Biochemist: The target is a Knr4/Smi1-like domain-containing protein from an unclassified Rivularia: MSDLTDALNRIFDWLKKHPSEKYASVDVLQPGLSYEEIEIKVADLPFKLPEEVYELYQWRNGTCEGEEDFSKFFNGYAFLSLESAIEEYEELNWKSYWFPIFYLDSRDYLVVSCKSEELAPISRIYLGGGEDGELLFSSFTEMMFIIANSYESKAYL

The starting minibinder is: SQEEEKQIIRRAFFLMEIVQSILSEEDAEEFEERFEELYEELKEALAAGDTEEFEEVKEEIYELFEEFRQ

Here is the predicted structure of the unmutated complex.
Amino acid sequence: MSDLTDALNRIFDWLKKHPSEKYASVDVLQPGLSYEEIEIKVADLPFKLPEEVYELYQWRNGTCEGEEDFSKFFNGYAFLSLESAIEEYEELNWKSYWFPIFYLDSRDYLVVSCKSEELAPISRIYLGGGEDGELLFSSFTEMMFIIANSYESKAYL
Amino acid sequence: SQEEEKQIIRRAFFLMEIVQSILSEEDAEEFEERFEELYEELKEALAAGDTEEFEEVKEEIYELFEEFRQ
Repeated sequence: MSDLTDALNRIFDWLKKHPSEKYASVDVLQPGLSYEEIEIKVADLPFKLPEEVYELYQWRNGTCEGEEDFSKFFNGYAFLSLESAIEEYEELNWKSYWFPIFYLDSRDYLVVSCKSEELAPISRIYLGGGEDGELLFSSFTEMMFIIANSYESKAYL
Repeated sequence: SQEEEKQIIRRAFFLMEIVQSILSEEDAEEFEERFEELYEELKEALAAGDTEEFEEVKEEIYELFEEFRQ
């Protein structure tokens, strides 16, 4: 089990034991995609998704779609299905290598920078903000690990 | 560097949101008020170029997070 999958499972397990309709739920996570399904869906993107993003979508394919009150994964963020992330990417006119993963309604996106084939640095982009974004984490694995630690009341690394 | 300090400020706010989301309404309100005071001090230290003060306030923020995550 990779470090990323381990962190994702720790978050999942914590949220399953501590359900919150207001901020987070794991009951609405959709089944992960196969590697081949991901390849087909992203074929027309102008970049290759980092391996961390492939691993993420193999783990789960976002929160349930079609609900009027967006289903949340953590901290009020919707986890965009790969299909929805691609739609948002095509509608957003930001840097061409920014790919949205999480969305907080009316406030911000958490995007990955798709310049590296291995790592996915994470930035926060506020709605109505400039094009530069705010870098938060150097990899998706780091972000998930810190979030898992925060839920489990463990010291930050 | 100023860029590293800016990233620390952004990460502190992000982590405050995570911690706040798991607290009771009463605890979340107190936590937010105390965090806002330290957060403004952190931004002021960055603006003043006061690295020693920045590190001191950063440590106070971590102590605040520890206090409420019990």

Structural biologist: All the structures and binding effects here are computed predictions, not measurements.

Biochemist: Does the binder lose affinity with Phe14Leu + Arg69Ser?

Structural biologist: Yes, predicted affinity drops. In the binder's first helix, Phe14 nestles against target Leu110, Leu136, Phe137 and Ile147, whereas the smaller leucine reaches only Phe137. In the third helix, Ser69 only grazes target Ser153, where arginine rests firmly. Either loss could matter.

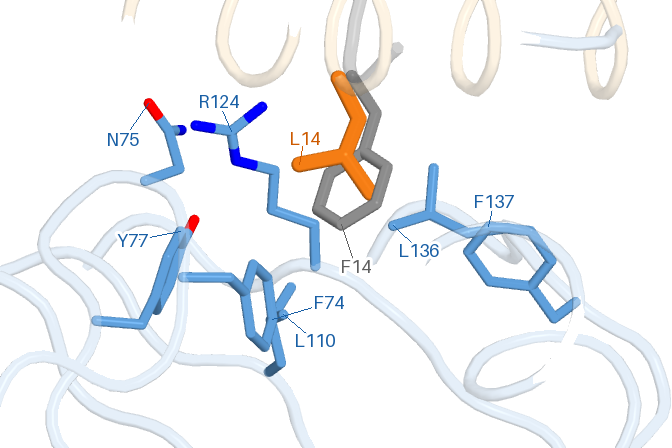
Binder Phe14Leu, old side chain gray and new orange, with target residues including Leu110, Leu136 and Phe137 in blue. Only one of the repeated predictions is pictured each time, with dashes for its possible hydrogen bonds; the description keeps to bonds found in a majority of the models.

Biochemist: What happens to binding with Ile22Tyr?

Structural biologist: Predicted binding stays put, so the starting design remains the current lead. Both side chains lie against target Trp14 and Tyr151, and the ring finds no new partner.

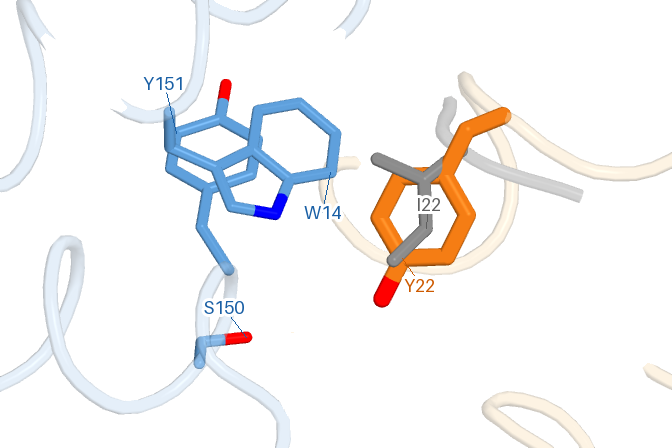
Binder Ile22Tyr beside target Trp14 and Tyr151.

Biochemist: Is binding enhanced by Phe14Tyr + Glu17Tyr?

Structural biologist: No, it is predicted to be greatly diminished. The swaps add a hydroxyl to a ring in greasy surroundings and remove the charge that pairs with target Arg107 and Arg124. This binder cannot be placed reliably, so any structural explanation is tentative.

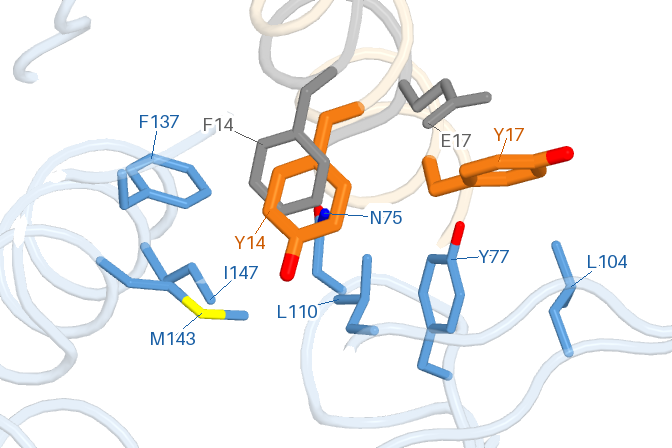
Binder Phe14Tyr + Glu17Tyr with target Tyr77, Leu110 and Phe137.

Biochemist: Suppose Gln7Met + Arg10Asn were present. Would it be a poorer binder?

Structural biologist: No, a better one by prediction, and it becomes the current lead. Met7 gives up glutamine's hydrogen bond to the target's Leu136 backbone, but spreads its flexible, nonpolar chain across Leu135, Leu136 and Phe137. Asn10 lets go of target Leu136 while keeping the Glu134 contact and the hydrogen bond to Leu135's backbone. Methionine's wider packing may help, though neither swap is seen alone.

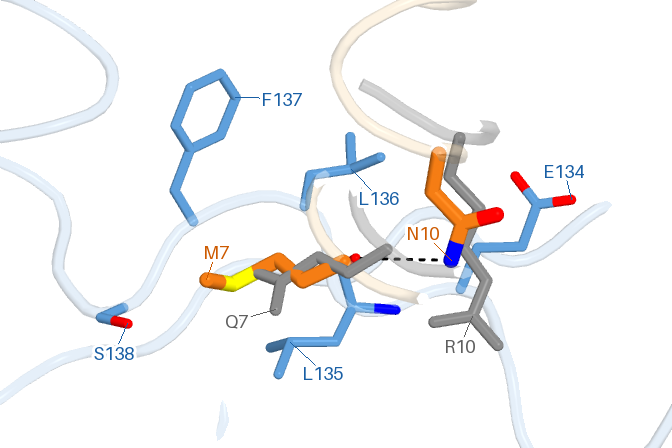
Binder Gln7Met + Arg10Asn along target Glu134 to Ser138.

Biochemist: True or false: Met7Gln + Asn10Leu binds about as well as the current lead?

Structural biologist: False; it is predicted to bind far worse. Gln7 regains its hydrogen bond but touches only target Leu136. Leu10, whose side chain cannot hydrogen-bond, loses the link to target Leu135. Binder Glu17 also loses its salt bridge to target Arg107.

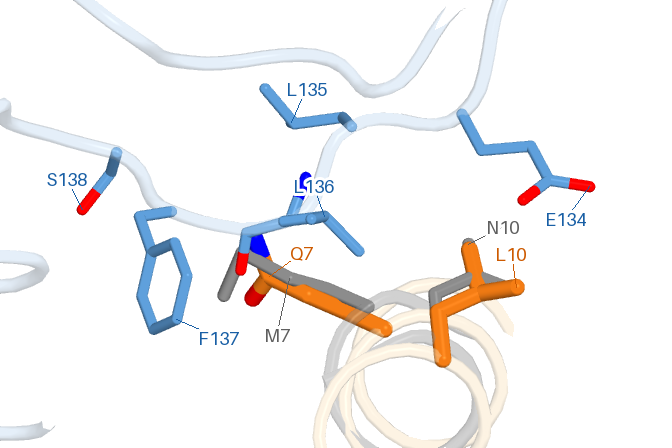
Binder Met7Gln + Asn10Leu near target Glu134, Leu135 and Leu136.

Biochemist: Does Val19Ala + Tyr62His cost affinity?

Structural biologist: No, predicted affinity is preserved, and the current lead stands. Binder position 19 has no lasting target contact either way. In the third helix, Tyr62 leans on target Tyr156 and Leu157 and hydrogen-bonds to the latter's backbone, while histidine just brushes Ala155 and Leu157. Those tyrosine contacts may be dispensable, or offset by a new hydrogen bond from binder Leu23's backbone to target Lys22.

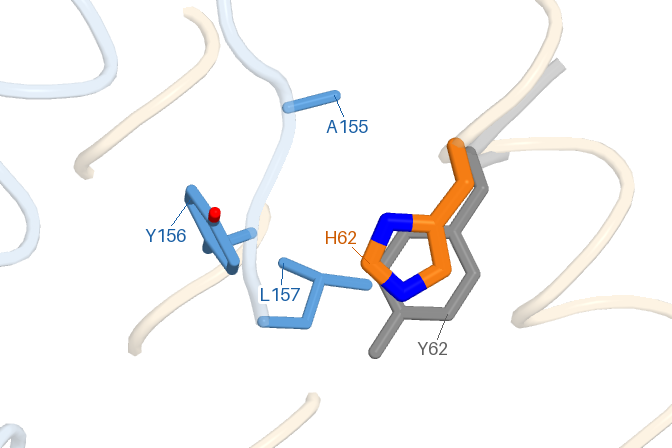
Binder Tyr62His beside target Ala155, Tyr156 and Leu157.

Biochemist: What does Ile22Leu do to binding?

Structural biologist: Predicted binding increases, making this the current lead. Leucine meets the same target residues, Trp14 and Tyr151, so the contacts alone don't explain the gain. Branching farther from the backbone may fit those rings better, or suit the binder's helix.

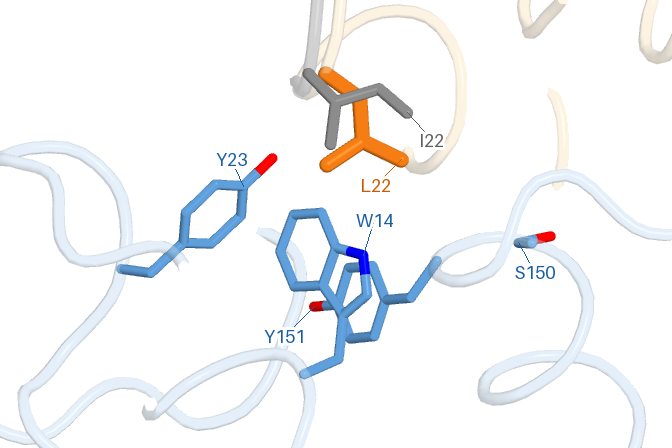
Binder Ile22Leu with target Trp14, Tyr23 and Tyr151.

Biochemist: Does Leu22Phe + Phe65His enhance binding?

Structural biologist: No, modelled binding is diminished. Phe22 adds target Tyr23 to its neighbors, while position 65, in the binder's third helix, moves from target Tyr156 to Ala155. The extra bulk or the more polar histidine could be responsible.

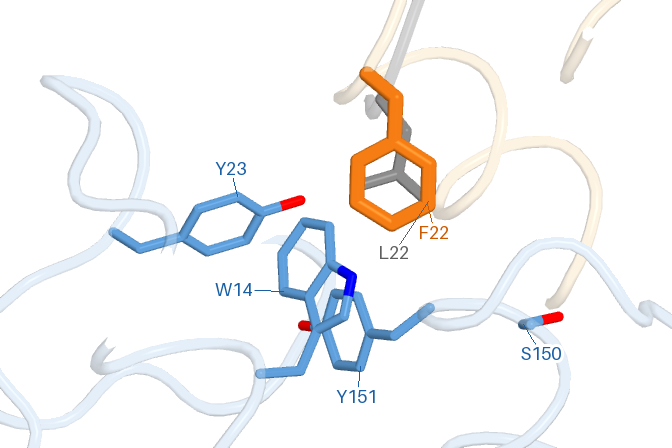
Binder Leu22Phe with target Trp14, Tyr23 and Tyr151.

Biochemist: Would Glu17Gln + Arg69Met make a poorer binder?

Structural biologist: Yes, a far poorer one in the predictions. Neutral Gln17 replaces salt bridges to target Arg107 and Arg124 with a hydrogen bond to Arg124. Met69 keeps a backbone bond to target Ser153 but loses arginine's side-chain bonds to that serine and to the Ser150 and Tyr151 backbones. Both losses plausibly contribute.

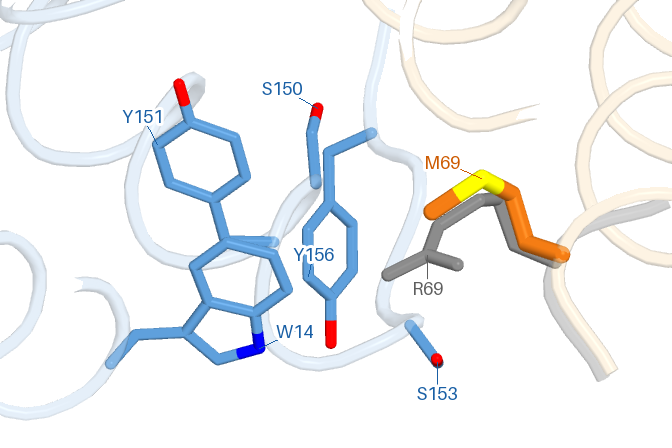
Binder Arg69Met near target Ser150, Tyr151 and Ser153.

Biochemist: Phe14Trp + Arg69Glu and the current lead bind about equally. True or false?

Structural biologist: False; computed binding is far worse. Trp14 hydrogen-bonds to target Tyr77 but leaves Leu110 and Ile147, and Glu69 trades arginine's partners for target Tyr156. The binder shifts, parting its Leu15 from target Ile146 and its Glu17 from target Arg107. The larger ring may not fit, though the charge reversal could also hurt.

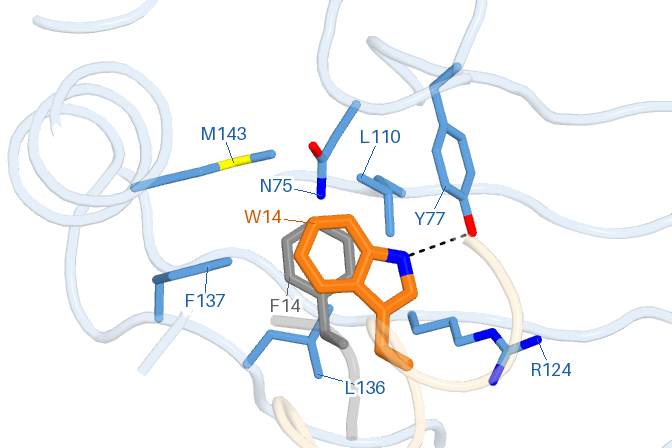
Binder Phe14Trp among target Tyr77, Leu110, Arg124 and Phe137.

Biochemist: Is affinity lost with Met7Leu + Asn10Arg?

Structural biologist: Yes, a loss is predicted. Branched Leu7 holds only target Leu136, where methionine also spans Leu135 and Phe137. Arg10 still touches target Glu134 and bonds to Leu135's backbone, but binder Glu17 loses target Arg107. I suspect leucine's shorter reach, although the swaps aren't separated.

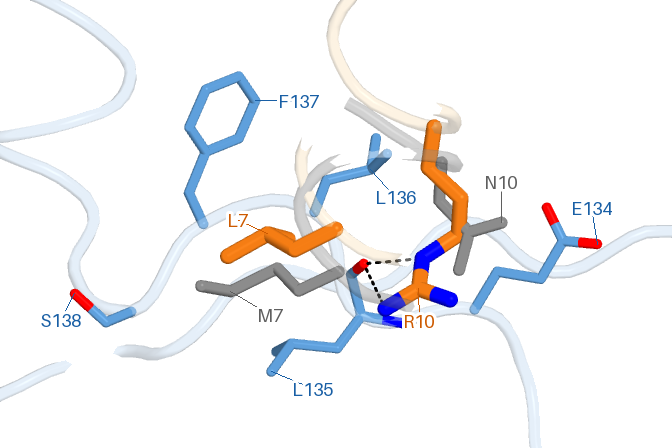
Binder Met7Leu + Asn10Arg along target Glu134 to Ser138.

Biochemist: What happens with Phe14Tyr alone?

Structural biologist: Predicted binding decreases. The ring keeps target Leu110, Leu136 and Phe137 and gains Met143, but loses Tyr77 and Ile147. Binder Glu17's bridge to target Arg107 goes too. This largely nonpolar pocket seems to accommodate a hydroxyl poorly.

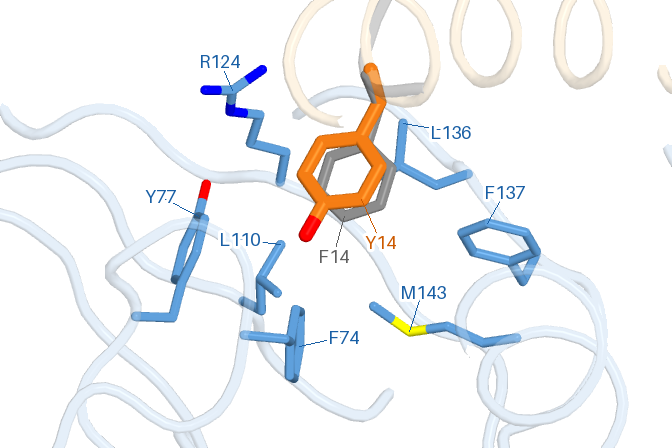
Binder Phe14Tyr among target Tyr77, Leu110, Phe137 and Met143.

Biochemist: Is binding enhanced by Phe13Lys + Tyr62Lys?

Structural biologist: Yes, predicted binding is enhanced, and this design becomes the current lead. Binder position 13 only skims target Arg124 before and after. Lys62 lies against target Ala155 and Leu157 instead of Tyr156 and Leu157, and binder Arg11 and Lys58 now reach Leu157 too. Added positive charge may suit this acidic target, but neither lysine can take sole credit.

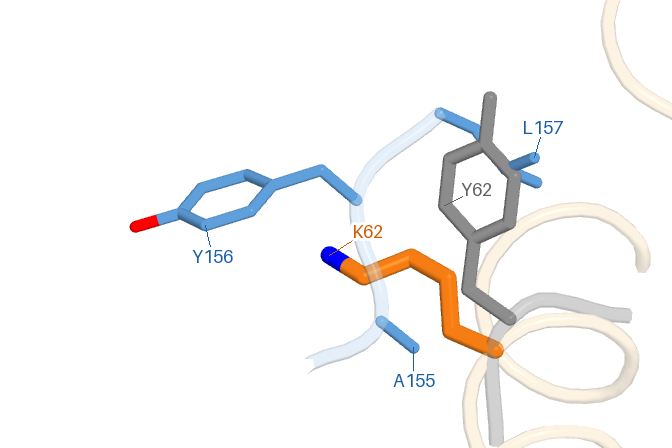
Binder Tyr62Lys beside target Ala155, Tyr156 and Leu157.

Biochemist: Suppose it carried Ile8Tyr + Phe14Trp. Would it bind more poorly?

Structural biologist: Yes, far more poorly, by prediction. Tyr8 loses isoleucine's hold on target Leu157 and finds no steady replacement. Trp14 again bonds to target Tyr77 while leaving Leu110 and Ile147. Binder Leu15 comes off target Ile146, and binder Ile18 off target Ile147 and Tyr151, as though added bulk props the helix away.

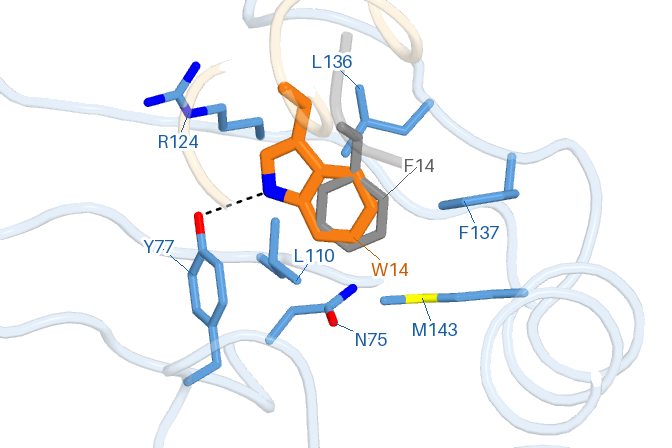
Binder Phe14Trp with target Tyr77, Arg124, Leu136 and Phe137.

Biochemist: True or false: Arg11Gln + Ala12Ile roughly matches the current lead?

Structural biologist: False; expected binding is far worse. Gln11 keeps the hydrogen bond to the target's Leu136 backbone but, shorter and uncharged, loses the Glu142 salt bridge and contact with Ile146 and Leu157. Binder position 12 hardly meets the target either way, so losing arginine is the likelier cause.

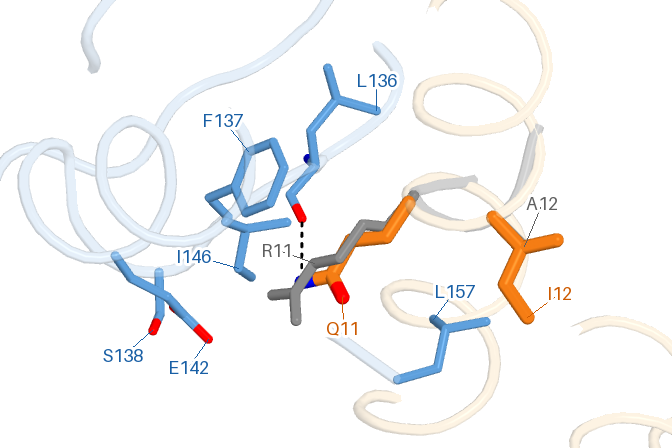
Binder Arg11Gln + Ala12Ile near target Leu136, Glu142, Ile146 and Leu157.

Biochemist: Does the Arg11Val + Leu15Trp design lose affinity?

Structural biologist: Yes, predicted affinity falls sharply. Val11 makes neither arginine's salt bridge nor its hydrogen bond. Trp15 leaves target Ile146 for Ile147, Ser150 and Tyr156, while binder Phe14 loses target Phe137 and Ile147. Tryptophan's new contacts apparently cannot cover those losses.

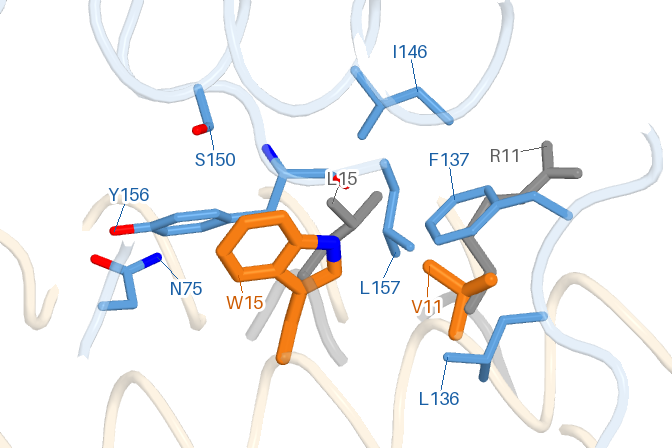
Binder Arg11Val + Leu15Trp with target Leu136, Ile146, Ser150 and Tyr156.

Biochemist: How does binding respond to Asn10Gly?

Structural biologist: It is predicted to decrease. Asparagine rests on target Glu134 and hydrogen-bonds to Leu135's backbone, whereas glycine scarcely reaches Glu134 and Leu136. Glycine's flexibility may also loosen the binder's helix.

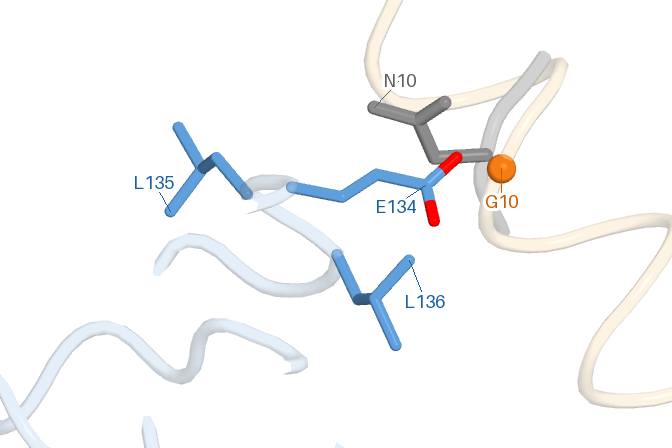
Binder Asn10Gly beside target Glu134, Leu135 and Leu136.

Biochemist: Which design comes out best overall?

Structural biologist: The one carrying Gln7Met + Arg10Asn + Phe13Lys + Ile22Leu + Tyr62Lys. It is predicted to bind far better than the start, with a confidently modelled interface: SQEEEKMIINRAKFLMEIVQSLLSEEDAEEFEERFEELYEELKEALAAGDTEEFEEVKEEIKELFEEFRQ

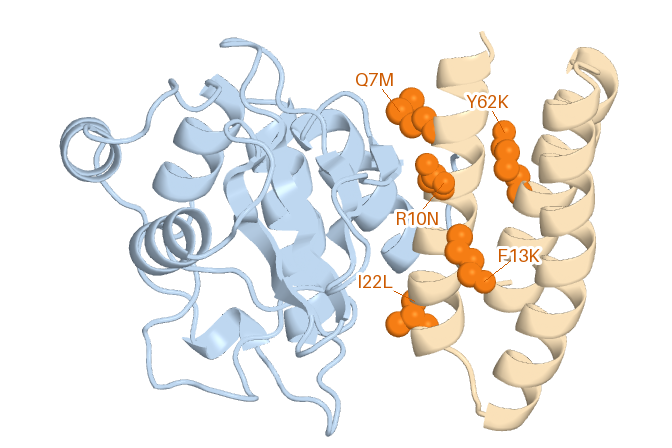
The final complex, target pale blue and binder pale orange, with side chains that differ from the start as orange spheres.

Biochemist: So what does this target want from a binder?

Structural biologist: The predictions favor a first helix with a close-fitting hydrophobic face. Phenylalanine at binder position 14 fills the pocket around target Leu110, Phe137 and Ile147, supported by binder Leu15 and Ile18. On one side, methionine at 7 and a hydrogen-bonding asparagine at 10 follow the target's strand from Glu134 to Phe137. On the other, leucine at 22 suits target Trp14 and Tyr151.

They also favor complementary charges beside that face, with binder Arg11 facing target Glu142 and binder Glu17 facing target Arg107 and Arg124. In the binder's third helix, Lys62 and Arg69 engage the target's C-terminal stretch, although Lys62's benefit is seen only together with binder Lys13.

They argue against shrinking, enlarging or adding a hydroxyl to binder Phe14, and against glycine at 10. Removing the charge at 11 or 17 also looks costly, though that evidence, like the evidence for leucine and tryptophan at 14, comes from paired swaps.